Scientist: Our target is an alcohol dehydrogenase catalytic domain-containing protein from Actinomycetes, and the site mixes greasy side chains with charged and polar ones. How does a small binder cover the former without stranding the latter away from water?

The target sequence, possibly one domain of the protein: MRAFIFDKYKHPLHEATVPEPTVGERDVFVRVIAAGLNQLDERIRTGAFKQILPYKLPLTLGHDVAGTVIRVGAEVRGFKPGDEVYARPRDHRIGTFAERIAIDEADVAHRPATISAV

The starting minibinder, 64 residues long: QHRFFHYYNDQNLRDFLAFAKRRGDPKVVRSVQSLLNGENDLSKAALIRMFRAFDEFLDERERQ

Computed backbone of the complex, before any changes:
């Protein structure tokens, strides 16, 4: 899938092809409709938190997502394919600057049908 | 999972800075100001201290 990654701290994001995420038993698999660059993304890219939150680089960035559920893991109870959702993936499971992301069900919320994804 | 990263945004950082100033906690004030200025020089000890103070800030807000 296509994603935006960075190779070293303080290096710019660039588009690349990355492997599809593995979807675990508790994961919601989301098609990304909207993802914004926020200040936490910038701080992670610049290495401000690397001493307490080290990431393996290259990393797909992004902490915020709005999208549509593609499928769910077998233990997921609160979501189904086609649900409109937003999420803030937990530490070490970020990567919303991509076409798709697998997110722990606990980090996902329903969007009301009257609220735009953008 | 640190609550700091979960609730990270500009408004929460500005509110947290005000909280740290009210408590008279100059080490945490300096740490939050460093992040707001885009600086990447915080030690692990400074980060841990800031995270503990942030948890207290969130707990105070929930009691309102």
């Amino acid at each position: 899938m296509r994603a935006f990654i960075f190779d070293k701290y303080k290096h710019p994001l660039h588009e690349a092809t990355v492997p599809e995420p593995t979807v675990g038993e508790r994961d919601v698999f989301v098609r990304v409709i909207a993802a914004g660059l926020n200040q936490l993304d910038e701080r992670i890219r610049t290495g401000a938190f690397k001493q307490i939150l080290p990431y393996k680089l290259p990393l797909t960035l992004g902490h915020d997502v709005a999208g549509t559920v593609i499928r769910v893991g077998a233990e997921v109870r609160g979501f189904k394919p086609g649900d409109e959702v937003y999420a803030r993936p937990r530490d070490h499971r970020i990567g919303t600057f991509a076409e798709r992301i697998a997110i722990d069900e606990a980090d996902v919320a329903h969007r009301p049908a009257t609220i735009s994804a953008v | 999972q640190h609550r700091f990263f979960h609730y990270y945004n500009d408004q929460n950082l500005r509110d947290f800075l005000a909280f740290a100033k009210r408590r008279g906690d100059p080490k945490v004030v300096r740490s939050v100001q460093s992040l707001l200025n885009g600086e990447n020089d915080l030690s692990k000890a400074a980060l841990i201290r800031m995270f503990r103070a942030f948890d207290e800030f969130l707990d105070e807000r929930e009691r309102q």

Colleague: The structures, and every verdict on whether a change helps, harms or leaves binding alone, come from computation rather than measurement. At the start, binder F4, F5, Y8, L35, L47 and F51 gather around a hydrophobic patch formed by target L40, F49, I52 and L53. Nearby, the binder makes hydrogen bonds to target Q39, R43, T46, R88 and D91. Each candidate carries substitutions in the binder and is compared with the best design so far.

Scientist: What happens with L35F/F51E, in helices 3 and 4?

Colleague: Predicted affinity is far lower. Binder L35 lies against target F49, and F51 against target I52, but the candidate has no reliable pose. A charge beside I52 could be costly, as could a bulkier ring at 35, and the pair doesn't separate them.

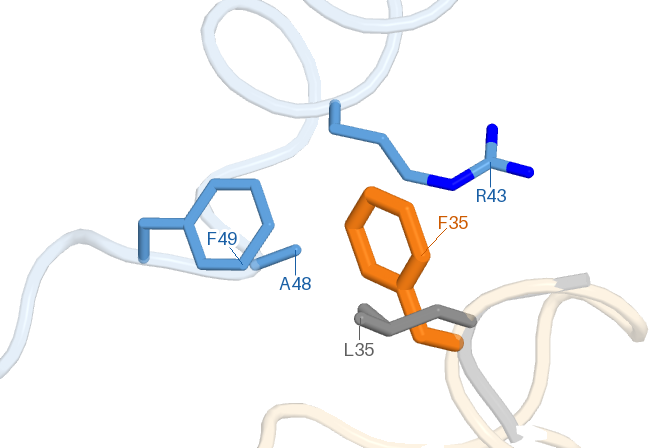
L35F overlaid on the earlier pose near target R43, A48 and F49, with the old side chain gray, the new one orange and target residues blue. Throughout, dashed lines are the polar contacts of just the one model drawn; the discussion ignores those that don't recur across predictions.

Scientist: And F4V, in helix 1?

Colleague: It ranks much lower, with no dependable placement on the target. Binder F4 rests on target F49, and valine probably lacks the reach and flat face to replace that ring.

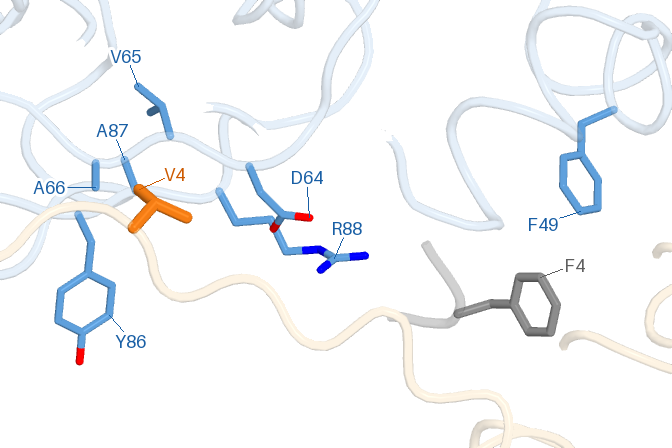
F4V overlaid on the earlier pose, with target residues including F49, Y86 and R88.

Scientist: What about H2F/K44H, in the opening loop and helix 4?

Colleague: That candidate is far less likely to bind, by the model. Binder H2 leans on target I52, while K44 only grazes target Q51. The new pose is too uncertain to show which substitution does the harm, so we keep the starting design.

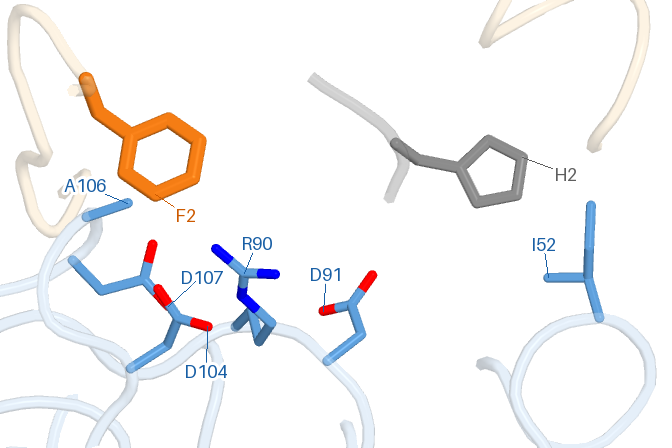
H2F overlaid on the earlier pose, with target residues including I52, R90 and D91.

Scientist: How does H6R/L42Y fare, in helix 1 and the loop before helix 4?

Colleague: It ranks higher and becomes the best design so far. Binder L42 hardly reaches target Q51, whereas Y42 settles against target A48. At 6, histidine's backbone hydrogen bond to target R88 gives way to a glancing contact from arginine. The tyrosine's broad ring is a plausible source of the gain, but the two substitutions share the credit.

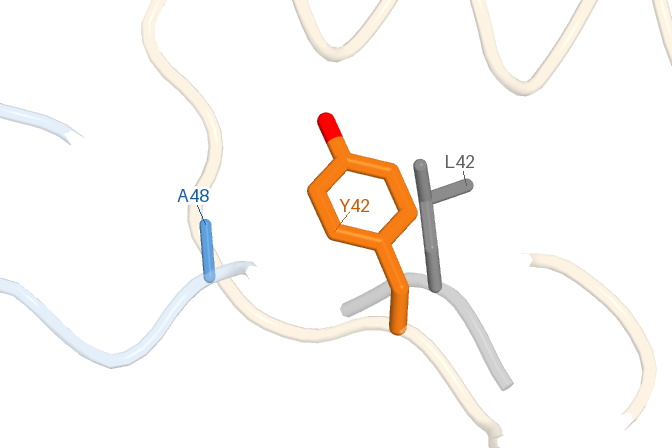
L42Y beside target A48.

Scientist: With those in place, what does F5V do in helix 1?

Colleague: Predicted affinity is higher, so V5 stays too. Binder F5 touches target L40, F49, L53 and D91, with a backbone hydrogen bond to R88. Valine gives up F49 and that bond but keeps the rest. Meanwhile binder F51 gains contact with target F49, and L47 with target Q51. I infer that the smaller side chain lets helix 4 settle more closely.

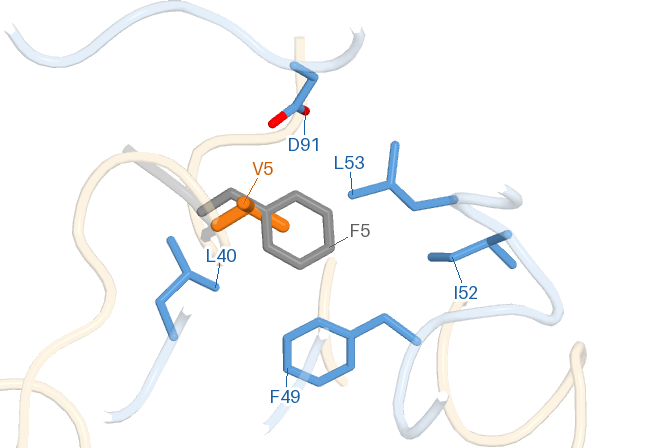
F5V among target L40, F49, I52, L53 and D91.

Scientist: What of R6K/N40G, in helix 1 and the loop after helix 3?

Colleague: The pair is predicted to be damaging. Binder N40 hydrogen-bonds to target K10 and lies against T46 and A48, while glycine merely brushes A48. K6 restores a backbone bond to target R88, but binder K44 loses target Q51 and F51 loses target F49. Glycine may loosen the loop leading into helix 4, though its effect isn't isolated.

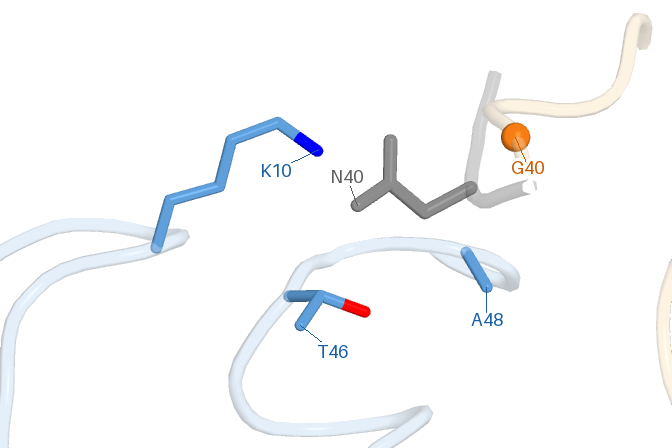
N40G near target K10, T46 and A48.

Scientist: And N40Q on its own?

Colleague: It ranks about level, and we keep N40. Glutamine stays against target T46 but drops K10 and A48, and binder L47 loses target Q51. The particular hydrogen bond to K10 therefore seems dispensable.

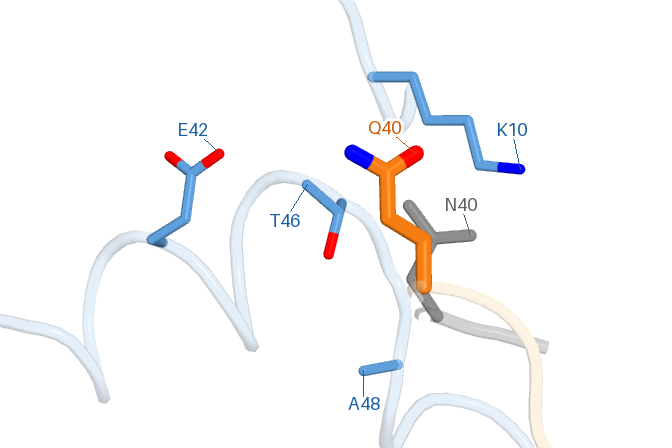
N40Q with target K10, E42, T46 and A48.

Scientist: How about N40D/F51A?

Colleague: By the model, binding is much less likely, and no credible pose emerges. Alanine removes the binder ring that covers target F49 and I52, while aspartate puts a charge beside target T46 and A48. I suspect the lost ring, but either could matter.

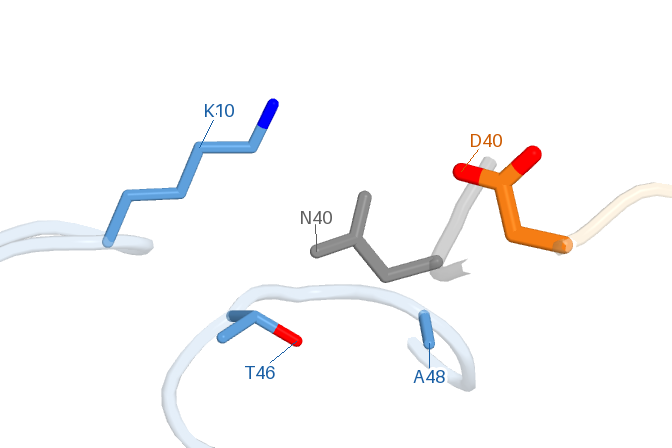
N40D near target K10, T46 and A48.

Scientist: What does Y42S do?

Colleague: It is predicted to be severely damaging. Binder Y42 covers target A48, and with serine the complex can't be placed with confidence. This single substitution suggests that the position needs bulk, for the interface or for the loop's own shape.

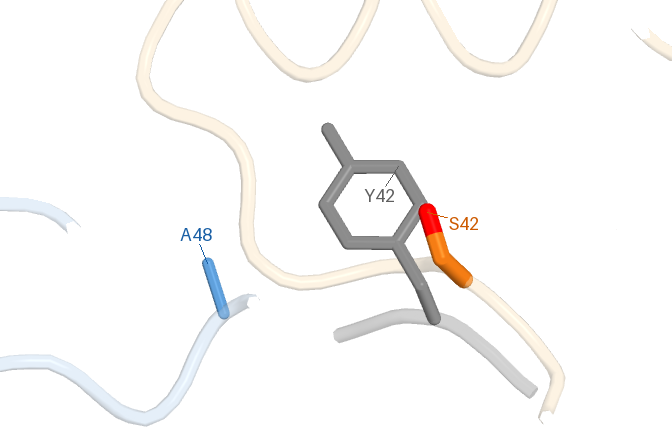
Y42S overlaid on the earlier pose beside target A48.

Scientist: And L35E, in helix 3?

Colleague: That is predicted to be advantageous, and it joins the best design so far. Leucine touches target F49 and makes a backbone hydrogen bond to target R43. Glutamate keeps the F49 contact, lies along R43 and forms a salt bridge with it. The backbones of binder G38 and E39 now bond to R43 too, although binder Y8 loses its contact with R43, and N40 stops resting on target T46 and A48. Glutamate seems to suit this boundary because its methylenes can meet the ring while its carboxylate meets the arginine.

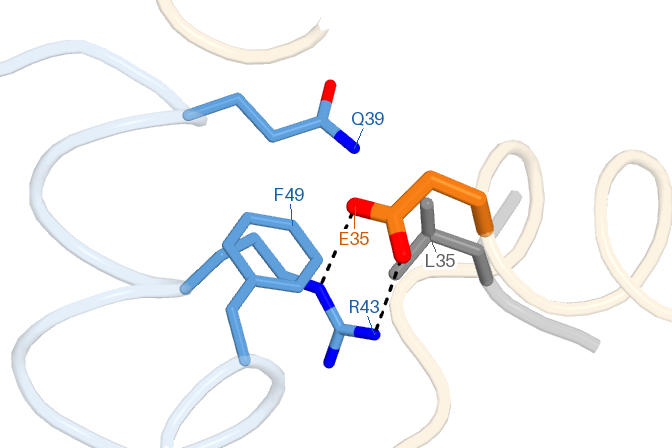
L35E with target Q39, R43 and F49.

Scientist: From there, what about E35V/E39D, in helix 3 and the following loop?

Colleague: Predicted affinity is much lower. Valine loses the salt bridge and scarcely reaches target R43 or F49, while D39 keeps the backbone bond to R43. Binder R6, Y8 and N40 pick up contacts with target R88, R43 and A48 respectively, but K44 loses target I52. The missing salt bridge is the likelier cause.

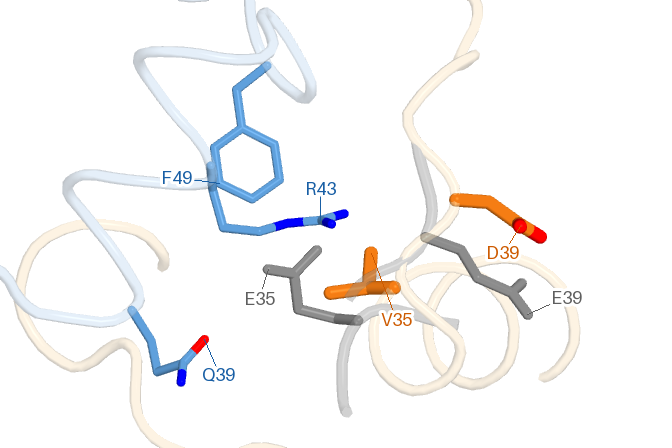
E35V/E39D with target Q39, R43 and F49.

Scientist: And E35K/L47R?

Colleague: It ranks far lower, and its pose is unresolved. Lysine replaces the acidic partner of target R43 with a like charge. Arginine brings another charge to where binder L47 nestles against target F49, Q51 and I52. Both look unfavorable, so I can't assign the loss to one.

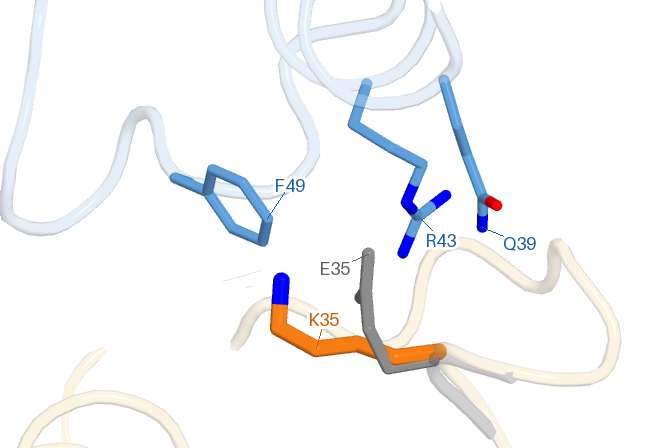
E35K overlaid on the earlier pose with target Q39, R43 and F49.

Scientist: What does E39K do by itself?

Colleague: The candidate is much less likely to bind, by the model. Binder E39 bonds to target R43 through its backbone, whereas K39 has no lasting contact. The pose moves, binder G38 loses its bond to R43, and Q1 leaves target R90. A positive charge may disfavor this loop's approach to the arginine.

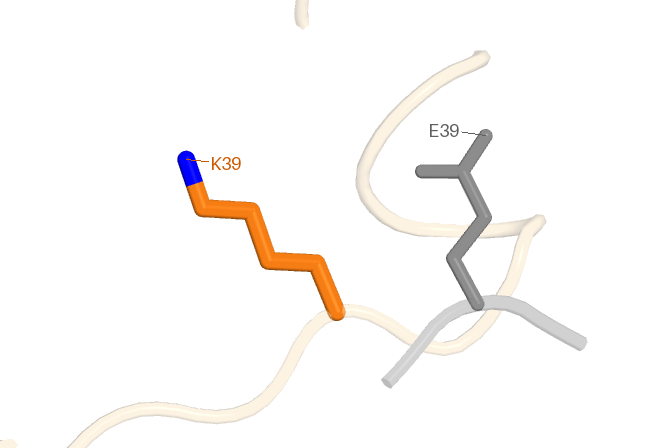
E39K with the old binder overlaid on the new pose and no target residue close enough to be drawn.

Scientist: How does F4L/L36E come out, in helices 1 and 3?

Colleague: Predicted affinity is sharply lower, with no trustworthy pose. Leucine, like valine earlier, removes the binder ring that meets target F49. Binder L36 has no consistent target contact, but a charge there might disturb the binder's own fold, so this doesn't isolate position 4.

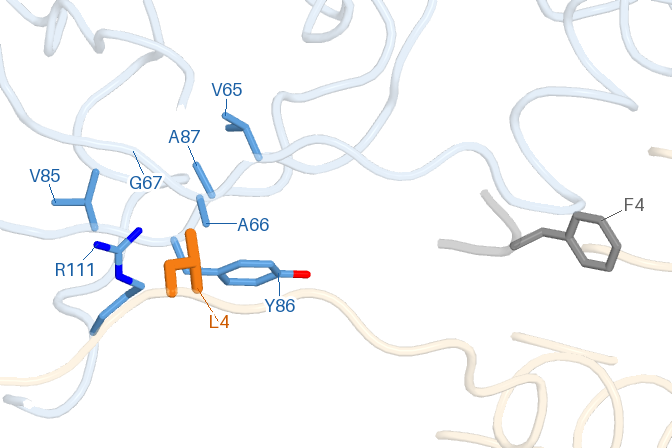
F4L overlaid on the earlier pose, with target residues including V65, Y86 and A87.

Scientist: What about E39I?

Colleague: It is predicted to be highly damaging, and the binder finds no settled position. Losing the backbone bond to target R43 isn't an obvious consequence, since isoleucine has the same backbone atoms. Its branching may distort the loop, or the negative charge may matter.

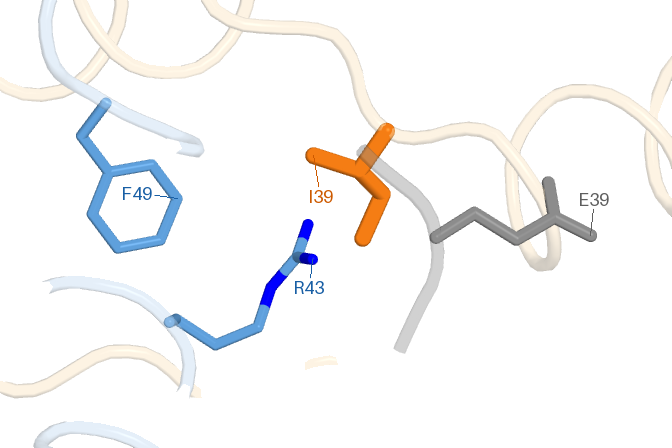
E39I overlaid on the earlier pose near target R43 and F49.

Scientist: And E39D alone?

Colleague: It is predicted to be tolerated, ranking about the same, so E39 stays. Aspartate only skims target R43, which suggests that acidity or loop shape matters more here than the backbone bond. It also points to E35V as the main liability in E35V/E39D.

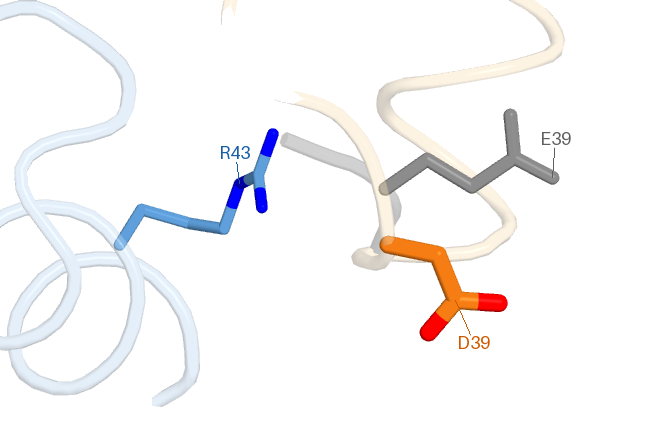
E39D beside target R43.

Scientist: Which design comes out best overall?

Colleague: The one carrying F5V/H6R/L35E/L42Y. It ranks far higher than the start, and its predicted interface is confident. In that model, binder Y42 lies against target F49, and N40 hydrogen-bonds to target R43 and T46.

Its sequence: QHRFVRYYNDQNLRDFLAFAKRRGDPKVVRSVQSELNGENDYSKAALIRMFRAFDEFLDERERQ

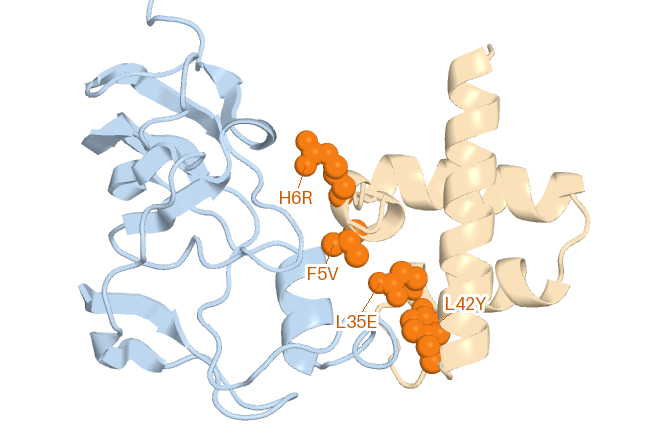
The whole final complex, with the target pale blue, the binder pale orange and side chains that differ from the start shown as orange spheres.

Scientist: So what does this target want from a binder?

Colleague: The predictions favor a hydrophobic collar around target F49 and I52, built from binder F4, Y8, Y42, L47 and F51. The evidence for large rings is clearest at 4 and 42, since 47 and 51 change only in pairs and Y8 is untested. At binder 5, they favor compact valine over phenylalanine against target L40 and L53.

Beside that patch, they favor glutamate at binder 35 to pair with target R43, an acidic residue at binder 39, and an amide, asparagine or glutamine, at binder 40 near target T46. They argue against small side chains at 4 and 42 and against lysine or isoleucine at 39. With less certainty, they also disfavor valine or lysine at 35, charges at 47 or 51, and removing the ring at 51.